A tryptophan on one helix was the landmark of this site on an acylphosphatase from a Micrarchaeota archaeon. Around it lay glycine-rich loops and strands bearing charged side chains. All structures and outcomes here were computed, and none was tested experimentally.

Target: MAFCAHLIAKGKVQGVNFRWYVQQTAKELGLTGWVKNLQDGTVEIFCESETEKEYRDFLGRVENGGQGRGPSAISVEEVKVVDFERDIPRKHDYFNIEY

Starting antibody Fv: VH: EVQLQQSGAEVVRSGASVKLSCTASGFSIEFAQVHWVKQRPEKGLEWIGWIFHDGNTTYVPKFQGKATMTADTSSNTAYLQLSSLTSEDTAVYYCNAYLLSPESSDYYWGQGTLVTVSA VL: DIVMTQSQKFMSTSVGDRVSITCKASQNVNKYVAWYQQKPGQSPKLMIYSASTRFTGVPDRFTGSGSGTDFTLTISNMQSEDLADYFCQQYNSDRYTFGAGTKLELK

Modelled complex:
Amino acid sequence: MAFCAHLIAKGKVQGVNFRWYVQQTAKELGLTGWVKNLQDGTVEIFCESETEKEYRDFLGRVENGGQGRGPSAISVEEVKVVDFERDIPRKHDYFNIEY
Amino acid sequence: EVQLQQSGAEVVRSGASVKLSCTASGFSIEFAQVHWVKQRPEKGLEWIGWIFHDGNTTYVPKFQGKATMTADTSSNTAYLQLSSLTSEDTAVYYCNAYLLSPESSDYYWGQGTLVTVSA
Amino acid sequence: DIVMTQSQKFMSTSVGDRVSITCKASQNVNKYVAWYQQKPGQSPKLMIYSASTRFTGVPDRFTGSGSGTDFTLTISNMQSEDLADYFCQQYNSDRYTFGAGTKLELK
Repeated sequence: MAFCAHLIAKGKVQGVNFRWYVQQTAKELGLTGWVKNLQDGTVEIFCESETEKEYRDFLGRVENGGQGRGPSAISVEEVKVVDFERDIPRKHDYFNIEY
Repeated sequence: EVQLQQSGAEVVRSGASVKLSCTASGFSIEFAQVHWVKQRPEKGLEWIGWIFHDGNTTYVPKFQGKATMTADTSSNTAYLQLSSLTSEDTAVYYCNAYLLSPESSDYYWGQGTLVTVSA
Repeated sequence: DIVMTQSQKFMSTSVGDRVSITCKASQNVNKYVAWYQQKPGQSPKLMIYSASTRFTGVPDRFTGSGSGTDFTLTISNMQSEDLADYFCQQYNSDRYTFGAGTKLELK
């Protein structure tokens, strides 16, 4: 059973390889789900984790944007948790970038 | 001990092509955007574009058709090819990298490569 | 494209002075401006990004300010090693552009 969340990231998050950063972070922490750019300049993330600690670690890294430095740096101004659920069957095998 | 090492100076004939290299050490270009910048003494700095290891690129329109960026993660090297060279292409070309790893983010410049186009 | 204008090509200064270099964007670039230092025969070095954030290892005497269209790089207590060309750059759009540069020279 998994912890599932829908997140919206706001800031300088498009055109800066943020979706790749999210995917790599998810892979490293063992999360599954997806990430995609929205037309309003934000990024939507759906994530599934085995534990709440994994989710919190993931959310923290996403909020920090890899502590970007310099031009083309990811700059996350806000991550809104739109929905969060416990004890849901994991639906995804991987963490994919969606288009 | 992170660095970007660029290939040596080139003297090439007008109309020819040249391929410049930018090799990373101390990090993998898999985790970096590699940018290319042209500098002429009286024209200043001109941004050409960037490439990411997945093949995504952005070019300033002026350089579309002139410049072709590629990357080879197995050799940890990014390339800039310039085609149909003219005297306007005589410049120093820099690569720079913005490292996007989950552990850290850093920003590095190569030493530059002088390209001289002869008649 | 967004034009970045550095109105002064040259500035004469002395060691110990306070120097302010300006940069004006042709349209709003929010805070997405960087400043670079370049000495003869060297590649540019990133000094400031996000308008006011010092890059790692940049001395406290370098201060960036501004947002929107008007940006300033200030060097307090100017040192001889600070004599260089200084360029602003916007990265608000996907087509990054640079100012023409301001060269600091000794009086």

The prefixes H: and L: mark the antibody's heavy and light chains, each numbered sequentially; unprefixed residues belong to the target. Each candidate was compared with the parent sequence, the best design up to that point.

## Candidate 1: H:Y107L

H:Y107, in CDR-H3, rested against P71. With leucine there, predicted binding was about the same, and the swap was not kept. The leucine made no steady contact, suggesting that this ring was dispensable.

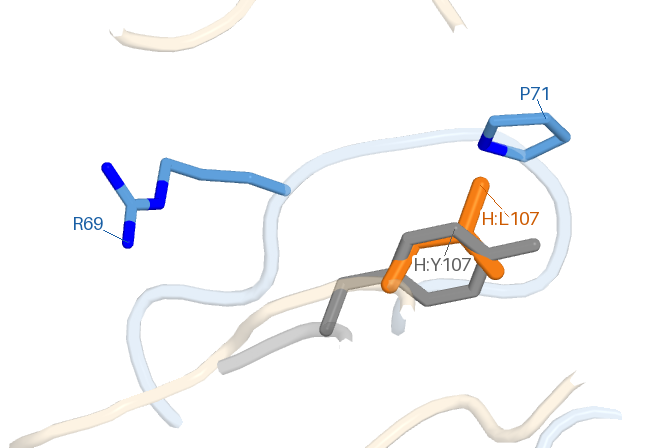
H:Y107L near R69 and P71, with the old side chain gray, the new one orange and target residues blue. Each close-up shows one of several predicted models, with close polar atoms joined by dashes; the discussion ignores those that don't recur across predictions.

## Candidate 2: H:Y98A

At the base of CDR-H3, H:Y98 lay against S72. The swap was predicted to strengthen binding and entered the parent sequence. Alanine touched both S72 and A73, while H:H35 reached S72, H:H53 reached W20 and H:L100 traded N17 for I74. Although L:Y96 lost its hydrogen bond to S72, removing the ring probably let the target loop settle closer.

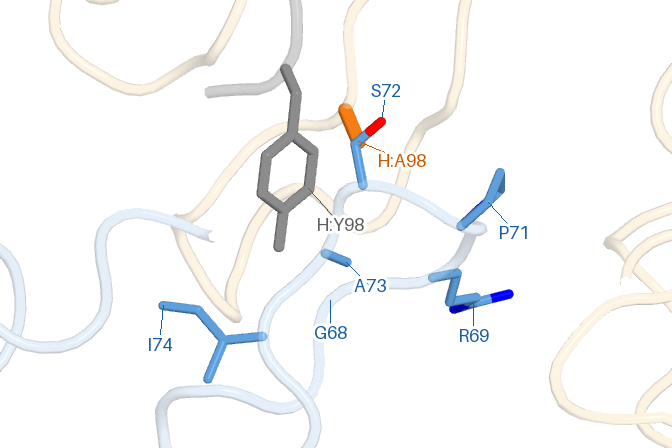
H:Y98A beside P71, S72, A73 and I74.

## Candidate 3: H:E30I + H:Q33E

In CDR-H1, H:E30 grazed W20, while H:Q33 touched V16 and hydrogen-bonded to N17 and the G15 backbone. The pair was predicted to weaken binding and was dropped. Isoleucine remained marginal, but glutamate turned to bond with S72 and the A73 backbone, and the salt bridge between L:K31 and E77 disappeared. The new bonds apparently did not repay those lost.

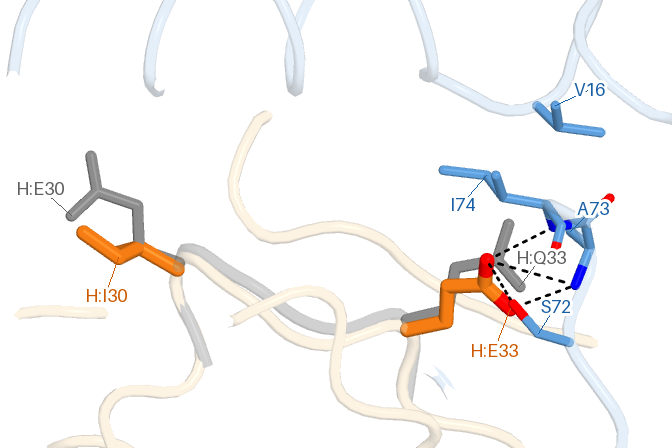
H:E30I + H:Q33E near V16, S72 and A73, with the old binder laid onto the new pose.

## Candidate 4: H:S105G

H:S105, in CDR-H3, leaned on R69. Removing its side chain made little difference to predicted binding, so serine stayed. Glycine only brushed R69, implying that the contact was worth little.

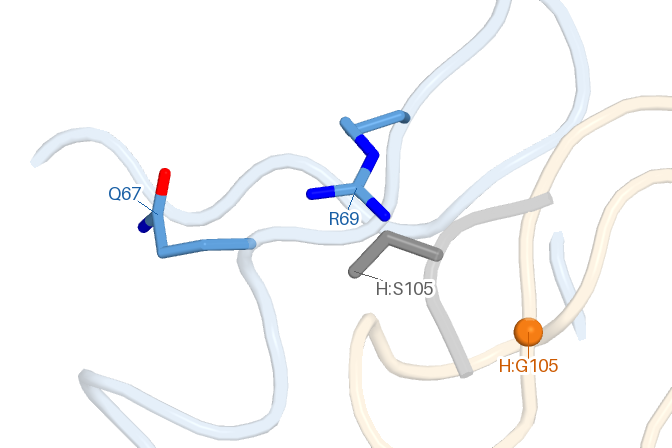
H:S105G beside Q67 and R69.

## Candidate 5: L:Y32R + L:Y49A

L:Y32, in CDR-L1, lay along K12 and hydrogen-bonded to its backbone and to E77; framework residue L:Y49 covered R69 and G70. Together the swaps were predicted to weaken binding greatly, and both were discarded. Arginine formed a salt bridge with E77, but L:K31 lost its own. Alanine scarcely reached G70, and L:L46 left P71. Losing two aromatic surfaces probably hurt, though their shares could not be separated.

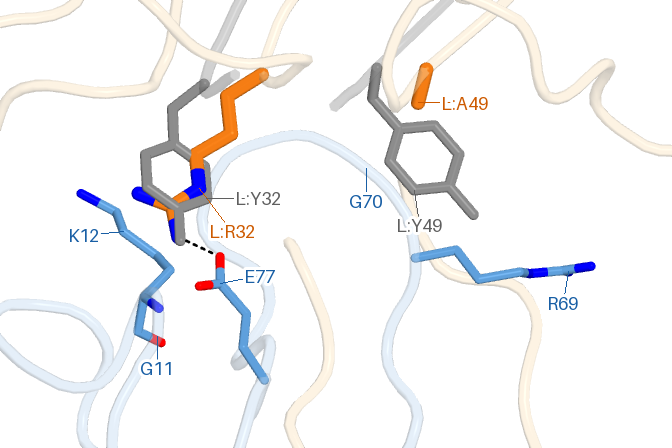
L:Y32R + L:Y49A with K12, R69, G70 and E77.

## Candidate 6: H:L100Y + H:Y107Q

Within CDR-H3, H:L100 touched W20 and I74, and H:Y107 touched G70 and P71. Weaker binding was predicted, and the parent sequence stood. The new tyrosine met V16, I74 and the S72 backbone but missed W20, while glutamine hardly engaged the target. Since leucine had been tolerated at H:107, bulk at H:100 was the likelier cause.

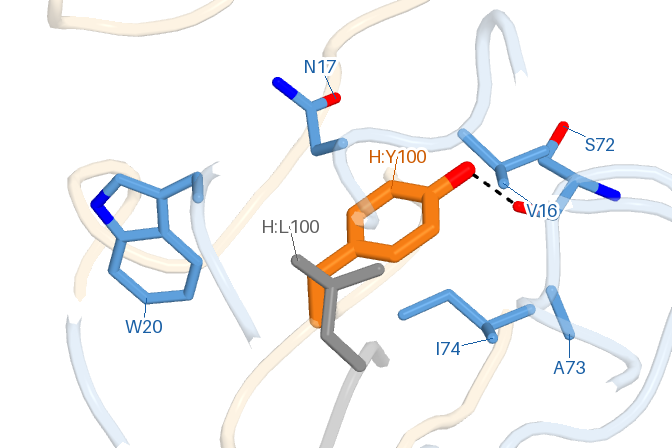
The H:L100Y swap among V16, W20, S72 and I74.

## Candidate 7: H:L99Q + H:P102N

Also in CDR-H3, H:L99 skimmed G68 and H:P102 sat against G65. This pair left predicted binding essentially unchanged and was set aside. Asparagine reached R69 and the loop gained hydrogen bonds to the backbones of I74 and G65, but contacts with N17 and A73 were lost elsewhere. Gains and losses may have cancelled.

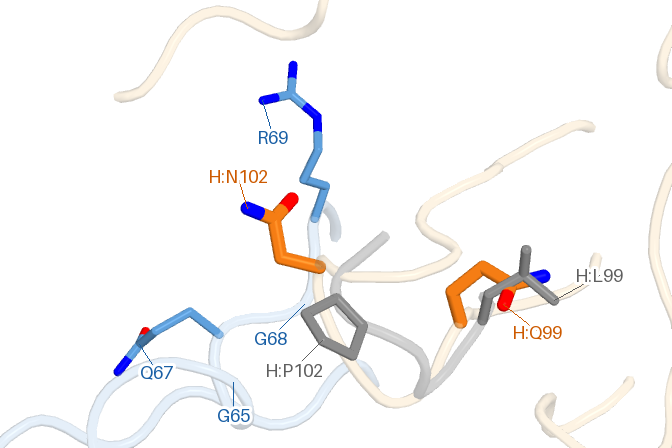
H:L99Q + H:P102N near G65, G68 and R69.

## Candidate 8: H:F52Y + L:Y49I

H:F52, in CDR-H2, lay against N17 and W20, while L:Y49 covered R69 and G70. The combination was predicted to weaken binding sharply and was rejected. The model could not place the antibody reliably, so no new contacts could explain the result. As in candidate 5, the L:49 ring was gone, but the added hydroxyl at H:52 might also have mattered.

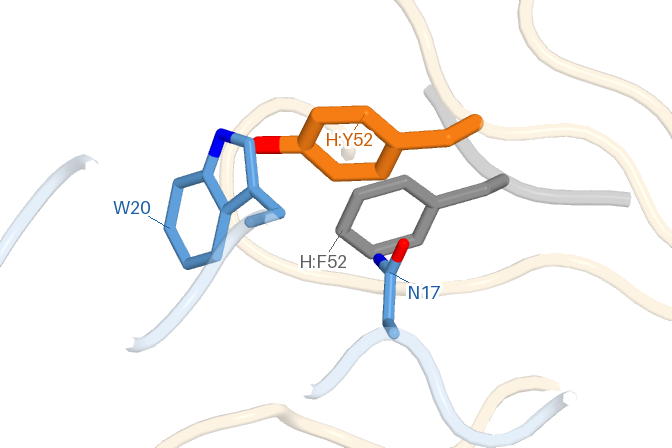
The H:F52Y swap beside N17 and W20.

## Candidate 9: H:F31Y + H:A98W

H:F31, in CDR-H1, rested on W20, and H:A98 on S72 and A73. These larger side chains were predicted to weaken binding and were not retained. Tyrosine still met W20. Tryptophan spread from R69 to S72, but H:H35, H:L100 and H:Y107 lost their hold on S72, I74 and P71, respectively. As with the original tyrosine at H:98, a large ring seemed to keep its neighbours off the target.

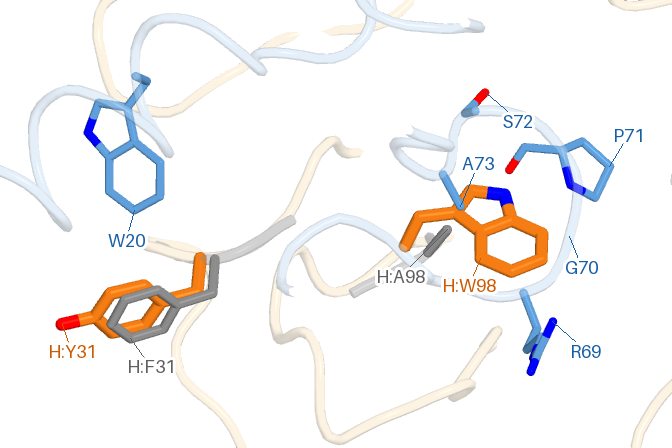
H:F31Y + H:A98W with W20 and the stretch from R69 to A73.

## Candidate 10: H:Q33E

H:Q33 hydrogen-bonded to N17 and the G15 backbone. On its own, this swap was predicted to weaken binding, so glutamine remained. Glutamate made only glancing contacts, even as H:W50 and H:N56 reached N17. An amide can donate hydrogen bonds and a carboxylate cannot, which plausibly explained this result and contributed to that of candidate 3.

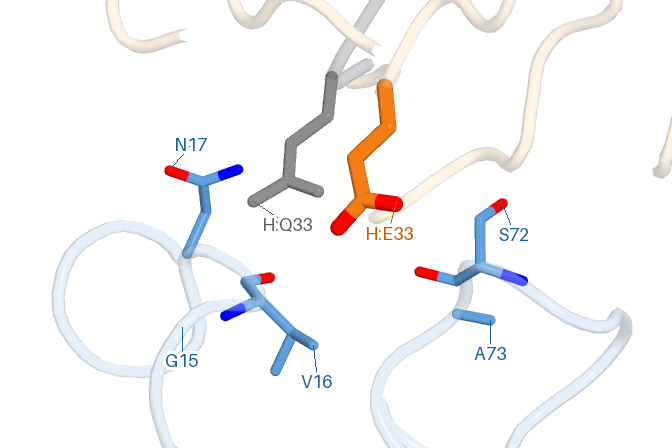
H:Q33E among G15, V16, N17 and S72.

## Candidate 11: L:Y49F

L:Y49 lay across R69 and G70. Predicted binding held steady without its hydroxyl, and the parent sequence was kept. Phenylalanine preserved both contacts, suggesting that the flat ring was what suited this stretch, where glycine leaves the backbone accessible.

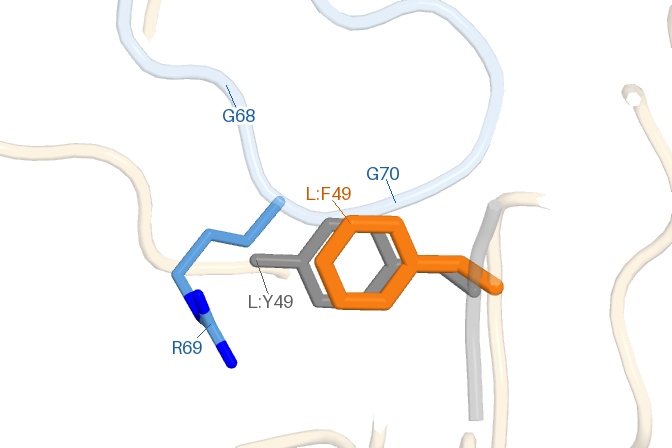
L:Y49F against G68, R69 and G70.

## Candidate 12: H:L99G + L:Y32W

H:L99 had only a faint contact with G68, whereas L:Y32 hydrogen-bonded to E77 and the K12 backbone. The two swaps were predicted to strengthen binding, and both were carried forward. Glycine stayed peripheral. Tryptophan gave up the hydrogen bonds but covered G11, K12, S75 and E77. Its broader face probably suited these strands, although added flexibility at H:99 could also have helped.

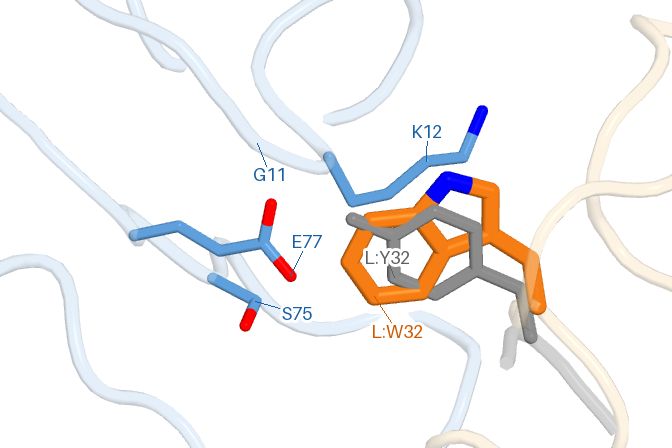
The L:Y32W swap over G11, K12, S75 and E77.

## Candidate 13: H:L100G

H:L100 bridged W20 and I74. Deleting its side chain scarcely altered predicted binding, and leucine was retained. Glycine made no lasting contact, but H:S105 gained a backbone hydrogen bond with R69 and H:Q33 settled against N17. Such adjustments may have offset the loss.

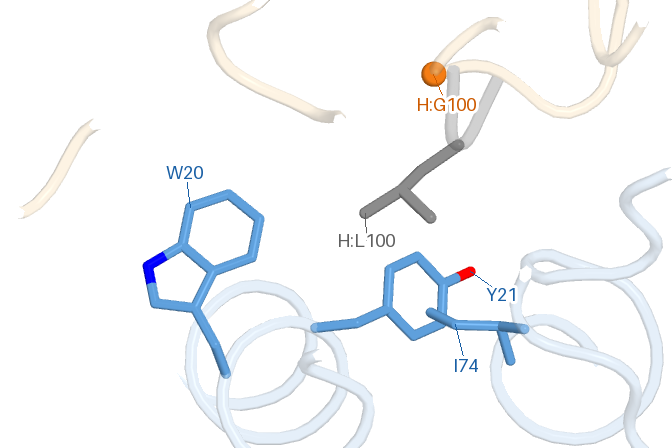
H:L100G near W20, Y21 and I74.

## Candidate 14: H:H53F + H:S101Y

H:H53, in CDR-H2, touched W20, while H:S101, in CDR-H3, had no stable partner. Stronger binding was predicted, making this the new parent sequence. Phenylalanine kept the W20 contact, tyrosine reached Y21 and G66, and H:L100 formed a backbone hydrogen bond with G68. Either a less polar neighbour for W20 or the newly covered surface could have supplied the gain.

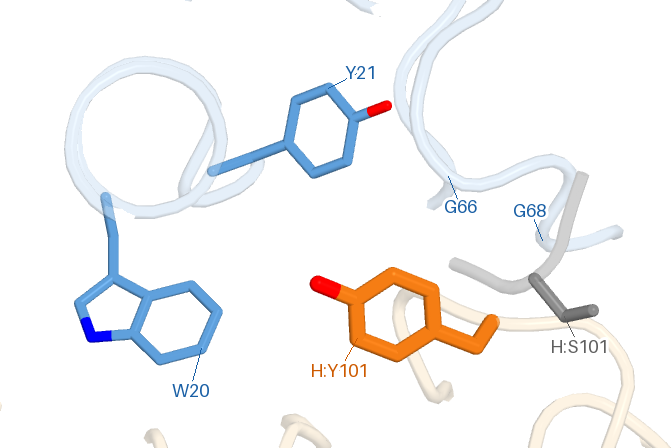
The H:S101Y swap beside W20, Y21, G66 and G68.

## Candidate 15: H:S105G

H:S105 now touched G68 and R69 and hydrogen-bonded to the R69 backbone. The swap again had no clear effect on predicted binding and was not adopted. Glycine lost these contacts, so they apparently contributed little.

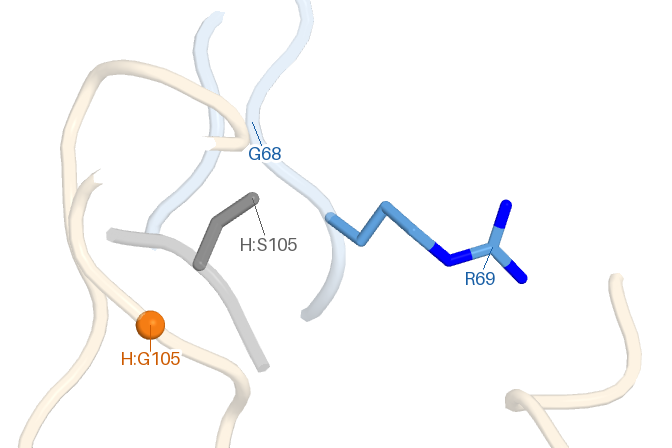
H:S105G next to G68 and R69.

## Candidate 16: H:N56D + H:S105G

H:N56, in CDR-H2, had no regular target contact, while H:S105 lay against G68 and R69. Binding was predicted to remain much the same, and neither swap was kept. Aspartate just reached N17 and glycine again disengaged. The new charge was probably too peripheral to matter.

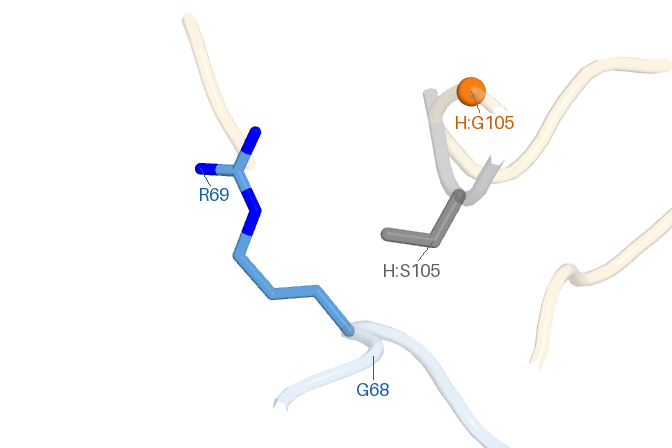
The H:S105G swap of this pair near G68 and R69.

## Candidate 17: H:L100Y + H:Y101M

H:L100 touched W20 and I74 and shared a backbone hydrogen bond with G68; H:Y101 lay on Y21 and G66. This candidate was predicted to weaken binding and was abandoned. Tyrosine at H:100 met G66 and I74 but lost W20 and the G68 bond, while methionine lost Y21. Crowding at H:100, loss of the H:101 ring, or both may have been responsible.

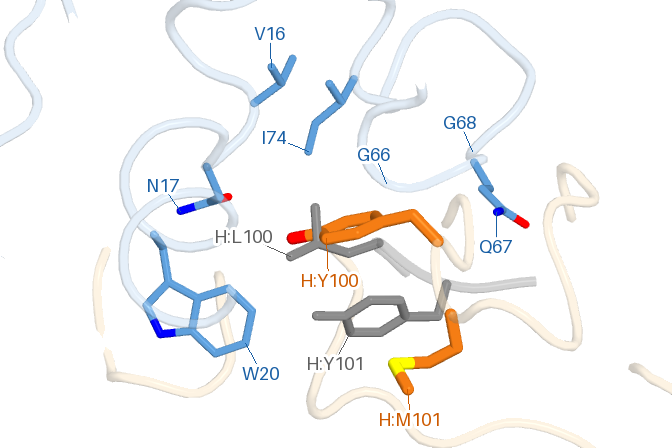
H:L100Y + H:Y101M near W20, G66, G68 and I74.

## What the predictions favored

Candidate 14 was the best overall, carrying H:H53F + H:Y98A + H:L99G + H:S101Y + L:Y32W. It was predicted to bind far more strongly than the starting antibody, with a confidently modelled interface.

Final sequence: VH: EVQLQQSGAEVVRSGASVKLSCTASGFSIEFAQVHWVKQRPEKGLEWIGWIFFDGNTTYVPKFQGKATMTADTSSNTAYLQLSSLTSEDTAVYYCNAAGLYPESSDYYWGQGTLVTVSA VL: DIVMTQSQKFMSTSVGDRVSITCKASQNVNKWVAWYQQKPGQSPKLMIYSASTRFTGVPDRFTGSGSGTDFTLTISNMQSEDLADYFCQQYNSDRYTFGAGTKLELK

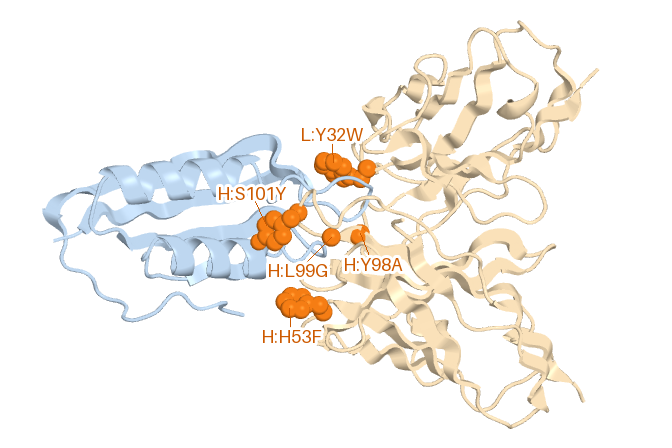
The final complex, with the target pale blue, the binder pale orange and side chains that differ from the start as orange spheres.

The predictions favored aromatic cover across the site: H:F31, H:F52 and H:F53 around W20, H:Y101 against Y21, and L:W32 over the strands bearing K12 and E77. The swaps at H:53, H:101 and L:32 came in pairs, so their individual worth remained uncertain. At L:49, either tyrosine or phenylalanine suited R69 and G70. Charged partners completed the modelled interface, with L:K31 facing E77 and H:D106 facing R69.

The clearest single-position preferences were a small side chain at H:98, leaving room for S72 and A73, and a neutral amide at H:33 for G15 and N17. Side-chain contacts at H:100, H:105 and H:107 could each be given up with little predicted cost. The predictions argued against a carboxylate at H:33 and a large ring at H:98 and, on the evidence of paired swaps only, against tyrosine at H:100 or removal of the ring at L:49.